The target was a pyridoxamine 5'-phosphate oxidase family protein from the Patescibacteria group.

Target sequence: MAEDIKNLVVSILEKGYLMTLATSDENGVWASDVIFVHDGALGIYWLSETDTRHSKAIARNPRVAGTITTSNNKDEKNVGIQFEGNAEKIEGDILEIAVKHRAKRGKQAPSRIGEILDEGESWYRITPAKIELIYESLFGFDKRVLEVGN

Starting minibinder sequence: SGPSQDLVDQYLAARAVFRVYKEEYEEKGKNDPEVAAKVREQLNHALSVIDSALEDLAELEEAGELRLSEQEAEELEAGLIELRASIREFLAQ

The two are predicted to dock like this:
Amino acid sequence: MAEDIKNLVVSILEKGYLMTLATSDENGVWASDVIFVHDGALGIYWLSETDTRHSKAIARNPRVAGTITTSNNKDEKNVGIQFEGNAEKIEGDILEIAVKHRAKRGKQAPSRIGEILDEGESWYRITPAKIELIYESLFGFDKRVLEVGN
Amino acid sequence: SGPSQDLVDQYLAARAVFRVYKEEYEEKGKNDPEVAAKVREQLNHALSVIDSALEDLAELEEAGELRLSEQEAEELEAGLIELRASIREFLAQ
């Protein structure tokens, strides 16, 4: 059962394109859409300019929430995830993630490491601690929960 | 940075590209011709990067401008050749 829930979550991460990221700063709650990719440990990654409101919010308070929805048309049953965790700026090698991110956007793969990050941008990661799965066709109105890192 | 480090960076990028697009093919491209075509396009690009890196390595070495130890240069060349062969083998399937 836990393996089945994880497989469904992975399928949503594979199909999804945008994550809605919720952040908090001194002016309140903010929501922003970012193009994301995932890794094998359910880490979720995105690229943003460091001077955006959501990037500044993360620098002060890493607590975030997010949603990824793949049911985007009026006749589709609901499919998506909701999660919480801590976001962080990445200070290391992120080459494979950058390639995946370009691939998802349909961009040409980088020819060298220097192409993965433009001036004023940073890579960010969240590893959700808890993921709530919405899969209406399988579970109706009941959410399923995946505890990450257990 | 410099031309010798650029070669190392190109190798690392091509290796990452192969790993990512091999997985993309395995997960999606077997059943989606558009994805398969994109995978092939990007891996052919990686092959061109590798070929250029091998040519530049030879040119820098001949000019006495290679800023890698002999062992590092041998490992880079072997890595590029092995990666090229792996990509070619994958594309031939």

All structures and outcomes here were computed, not measured, with each effect judged by comparing predicted interfaces.

The first candidate changed the binder's aspartate 6 to asparagine, glutamine 42 to tyrosine and histidine 45 to arginine. The predicted effect was strongly negative. In the starting design, Asp6 formed a salt bridge with the target's Arg112, while Gln42 and His45, on the binder's second helix, lay against Gln108 in a target loop. Gln42 also hydrogen-bonded to the backbone of Ala109. The mutant could not be placed reliably on the target, and no single mutation could be blamed.

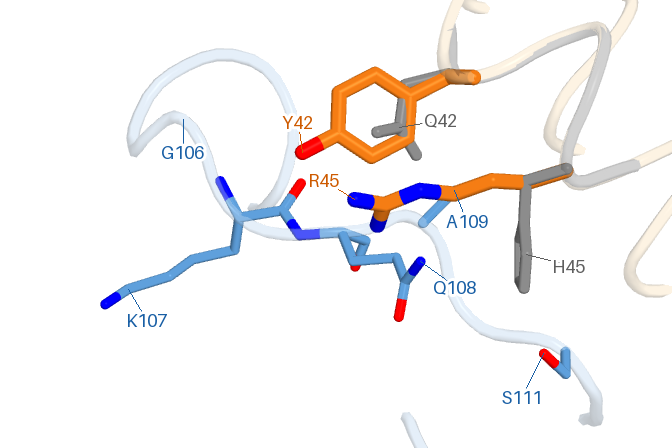
Glutamine 42 to tyrosine and histidine 45 to arginine are overlaid on the earlier pose near Gln108, Ala109 and Ser111, with old side chains gray, new ones orange and target residues blue. In every panel, a dashed line is a polar contact in that particular model; the text follows the consensus of the predictions, so the two can differ.

Mutating glutamate 24 to tryptophan, on the binder's first helix, was computed to be favorable. The glutamate had no consistent partner, whereas the tryptophan just reached the target's Ala103. Even light contact between a large ring and an alanine methyl can bury nonpolar surface, which may explain the gain. Trp24 became part of the best design so far.

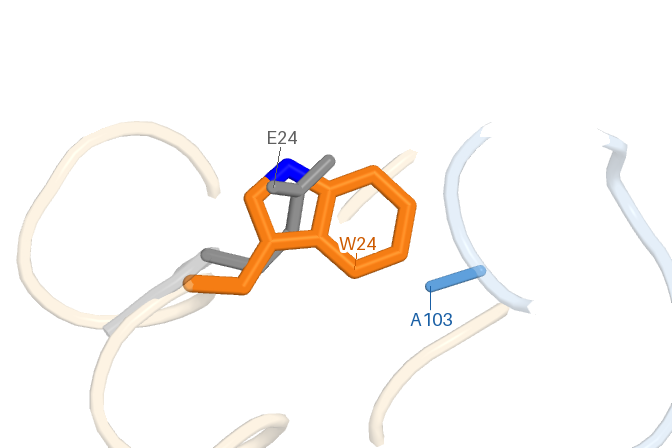
Glutamate 24 to tryptophan is shown with the target's Ala103.

Glutamate 23 to arginine, one position earlier, had an essentially neutral predicted effect. The glutamate had grazed the target's Lys100, and the arginine grazed Glu96 instead. Each side chain thus found an opposite charge, but apparently too loosely to matter, and Glu23 stayed.

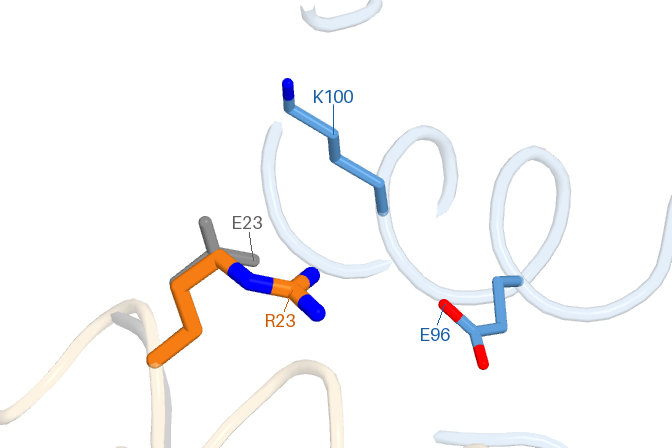
Glutamate 23 to arginine is shown with the target's Glu96 and Lys100.

The next candidate combined arginine 19 to phenylalanine, valine 20 to isoleucine and tyrosine 21 to valine, and was computed to be highly unfavorable. The original residues covered one face of a target helix: Arg19 made a salt bridge to Glu96, Val20 sat against Glu96, Val99 and Lys100, and Tyr21 rested on Val99 and Ala103. No dependable binding mode emerged for the mutant. Losing the charge pair and reshaping the nonpolar surface could both have contributed.

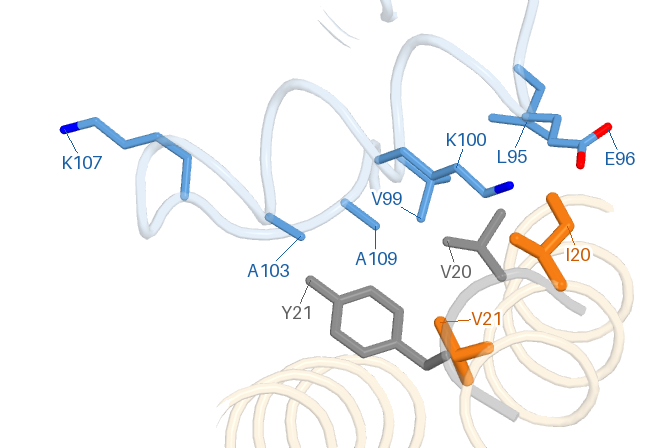
Valine 20 to isoleucine and tyrosine 21 to valine are shown with target residues including Glu96, Val99, Lys100 and Ala103.

With glutamate 23 to valine, the prediction hardly moved. The faint contact with the target's Lys100 disappeared, and elsewhere the binder's Ala13 settled against Ser111. Since acidic, basic and nonpolar residues all fared alike, position 23 seemed peripheral, and the mutation was not kept.

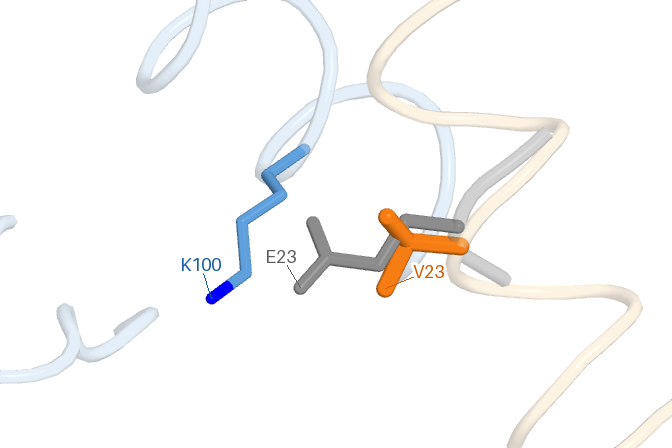
Glutamate 23 to valine is shown with the target's Lys100.

For valine 20 to tyrosine, the predicted effect was negative. The ring still met the target's Val99 and Lys100 and reached Ala103, but it gave up Glu96, and the binder's neighboring Tyr21 lost its hold on Val99. The larger side chain probably disturbed a close fit between the helices that the compact valine allowed.

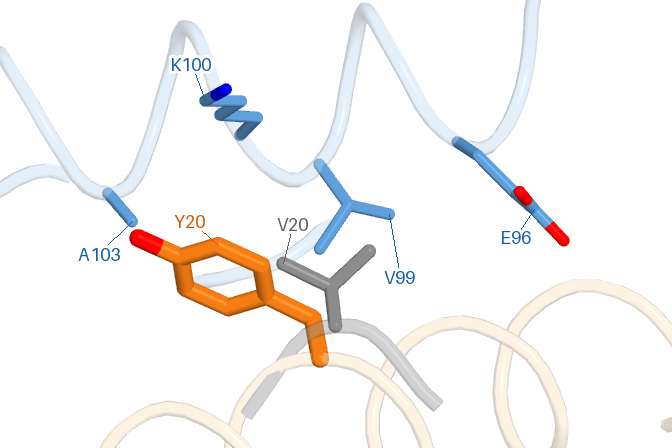
Valine 20 to tyrosine is shown with the target's Glu96, Val99, Lys100 and Ala103.

Leucine 12 to valine, tyrosine 21 to phenylalanine and lysine 28 to arginine were then tried together and were computed to be very unfavorable. Each kept its predecessor's target partners: Ile113 for position 12, Val99 and Ala103 for position 21, and marginally Glu14 for position 28. The contacts therefore did not explain the drop, and it could not be pinned on the missing tyrosine hydroxyl or on either other change.

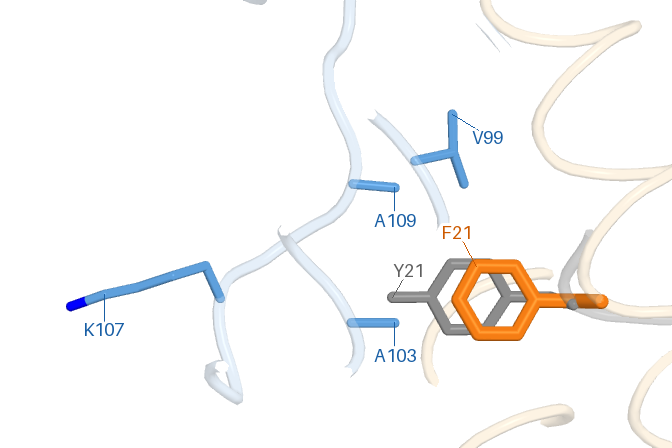
Tyrosine 21 to phenylalanine is shown with the target's Val99, Ala103, Lys107 and Ala109.

Shortening glutamine 42 to alanine was computed to make little difference. The contact with the target's Gln108 and the hydrogen bond to the Ala109 backbone were lost, leaving only a light touch on Ala109. However, the binder's Tyr21 and His45 both moved into contact with Ala109, which may have compensated. Gln42 remained in the best design so far.

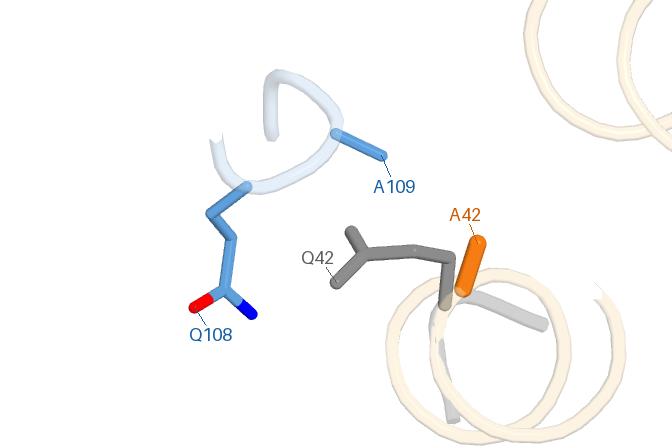
Glutamine 42 to alanine is shown with the target's Gln108 and Ala109.

Tyrosine 21 to tryptophan had a large negative predicted effect. The tyrosine had spanned the target's Val99 and Ala103, but the tryptophan retained only Ala103. As with tyrosine at position 20, a bulkier residue left position 21 out of contact with Val99, suggesting that this spot demanded a particular shape.

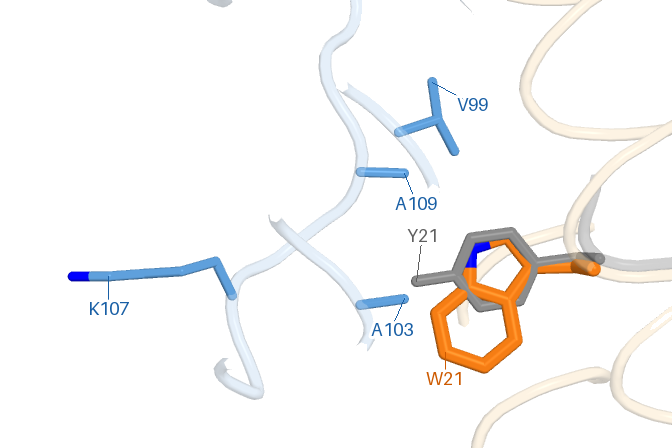
Tyrosine 21 to tryptophan is shown with the target's Val99, Ala103, Lys107 and Ala109.

Valine 49 to threonine, on the binder's second helix, came out about even in the prediction and was not retained. The valine had leaned on the target's Ser111, which the threonine only skimmed. The two residues are similar in shape, and swapping a methyl for a hydroxyl seemed to offer the serine nothing useful.

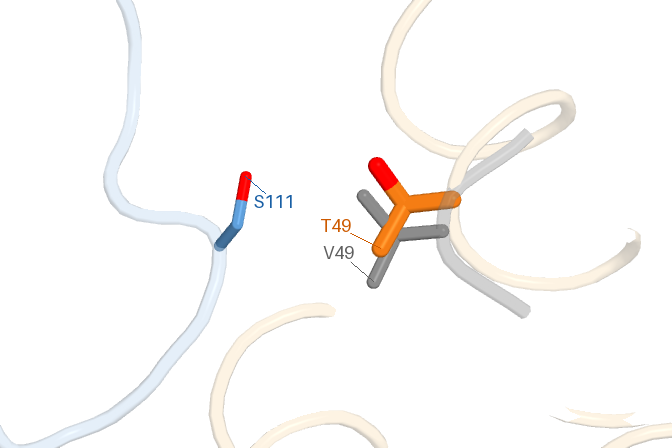
Valine 49 to threonine is shown with the target's Ser111.

The mutation of valine 17 to leucine was computed to be markedly unfavorable. Val17 had bridged Val99 on the target's helix and Ala109 on its loop. The leucine held only Ala109, and a new contact between the binder's Ala13 and Ser111 did not make up for it. Leucine is longer and branches farther from the backbone, so it likely fitted poorly between helix and loop. Once again, a setback coincided with a lost Val99 contact.

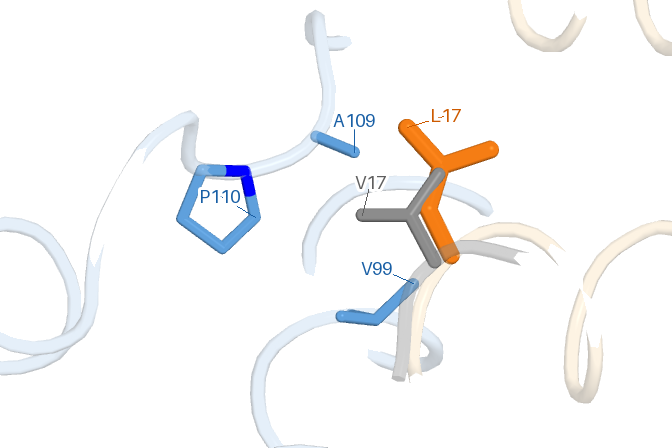
Valine 17 to leucine is shown with the target's Val99, Ala109 and Pro110.

For glutamine 10 to arginine, on the first helix, the predicted effect was positive. The glutamine had only brushed the target's Ser111 and Arg112, while the arginine lay firmly against Arg112. This brought like charges together, but arginines can stack their flat guanidinium groups, and the binder's nearby Asp6 may have eased the repulsion. Arg10 joined Trp24 in the best design so far.

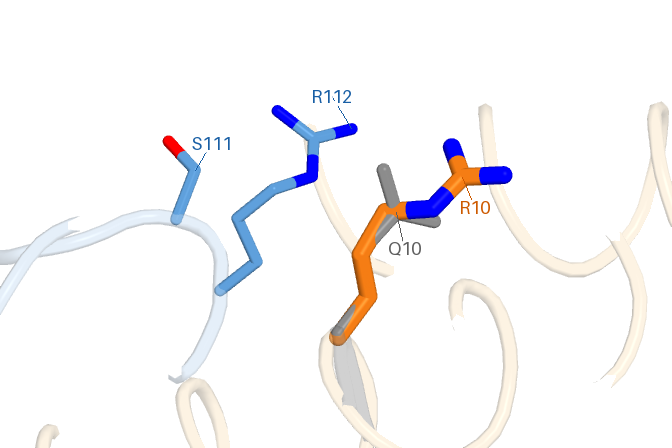
Glutamine 10 to arginine is shown with the target's Ser111 and Arg112.

Replacing lysine 28 with alanine left the prediction much as it was. The lysine's tenuous contact with the target's Glu14 vanished, and the binder's Glu27 came close to that same acidic residue. Neither change seemed to carry much weight, and Lys28 stayed.

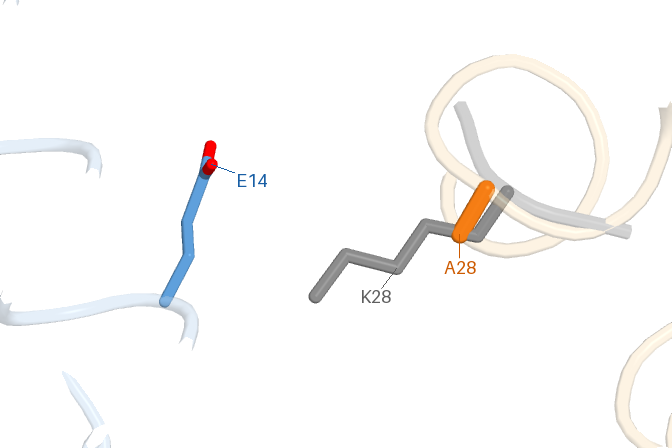
Lysine 28 to alanine is shown with the target's Glu14.

Another candidate brought together alanine 13 to leucine, glutamine 42 to aspartate and histidine 45 to phenylalanine. It was computed to be favorable. Where Ala13 had met only the target's Arg112, the leucine extended across Pro110, Ser111 and Arg112. Asp42 preserved the hydrogen bond to the Ala109 backbone and lay against both Gln108 and Ala109. Phe45 gave up the hydrogen bonds that the histidine had by then formed with Gln108 and Ser111, but rested its ring on both residues.

Elsewhere, the binder's Ala16 gained contact with Glu96, Val17 with Pro110 and Tyr21 with Ala109, while Leu12 parted from Ile113. Fuller coverage of the target loop was a plausible reason for the improvement, though no mutation could be credited alone. All three were carried forward.

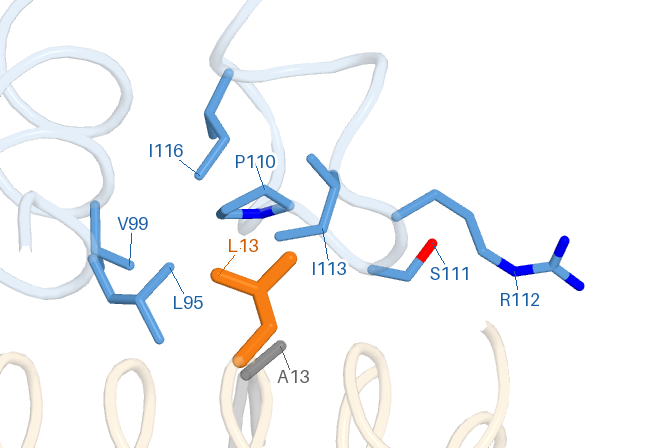
Alanine 13 to leucine is shown with target residues including Leu95, Val99, Pro110, Ser111, Arg112 and Ile113.

The predicted effect of leucine 13 to lysine was severely negative. The leucine had nestled against the target's Pro110, Ser111 and Arg112, and with lysine the binder had no credible placement. Both alanine and leucine had been accommodated here, so the likely problem was a positive charge in a partly buried site beside Arg112.

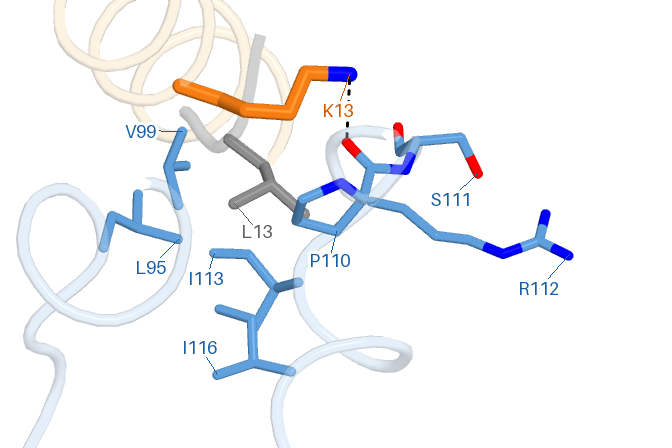
Leucine 13 to lysine is shown with target residues including Leu95, Val99, Pro110, Ser111, Arg112 and Ile113.

Aspartate 6 to glutamine was computed to be roughly neutral. The salt bridge to the target's Arg112 was lost, and the binder's Arg10 also drew away from Arg112, giving up contact and repulsion together. That fitted the idea that Asp6 helped hold the arginines side by side, but also suggested that the arrangement was dispensable by this stage. Asp6 was kept.

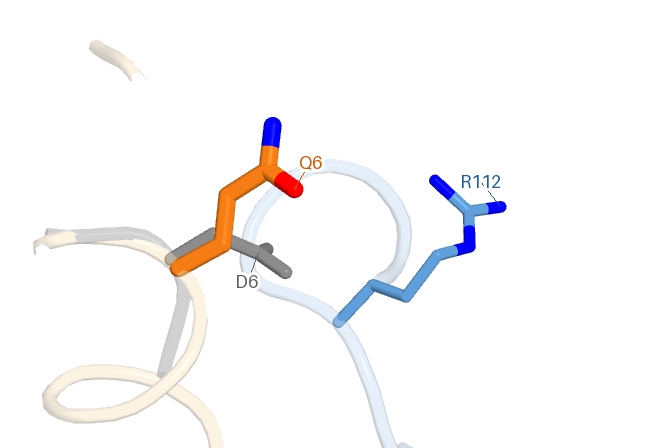
Aspartate 6 to glutamine is shown with the target's Arg112.

The best design overall carried Arg10, Leu13, Trp24, Asp42 and Phe45. Its modelled interface was confident, and it was computed to be far more favorable than the start.

Final sequence: SGPSQDLVDRYLLARAVFRVYKEWYEEKGKNDPEVAAKVREDLNFALSVIDSALEDLAELEEAGELRLSEQEAEELEAGLIELRASIREFLAQ

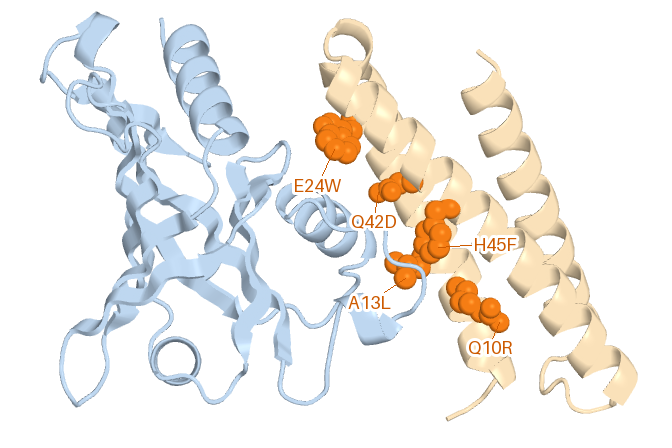
The final complex is shown with the target in pale blue, the binder in pale orange and the side chains that differ from the start as orange spheres.

The predictions favored a binder whose first helix fitted closely against the target's helix from Leu95 to Ala103 and the loop that follows. At the center, they preferred compact valines at binder positions 17 and 20 and tyrosine at 21, all touching the target's Val99. Ala16 lay against Leu95 and Glu96, and Arg19 paired with Glu96, although neither was tested alone.

Around that center, larger side chains were favored: tryptophan at 24 against Ala103, arginine at 10 against Arg112 and, as a set, leucine at 13, aspartate at 42 and phenylalanine at 45 along the loop. Binder positions 6, 23, 28 and 49 tolerated the substitutions tried singly, even though Asp6 and Lys28 formed salt bridges in the final model. The predictions argued most clearly against a positive charge at position 13, and against extra bulk at 17, 20 or 21 that cost contact with Val99.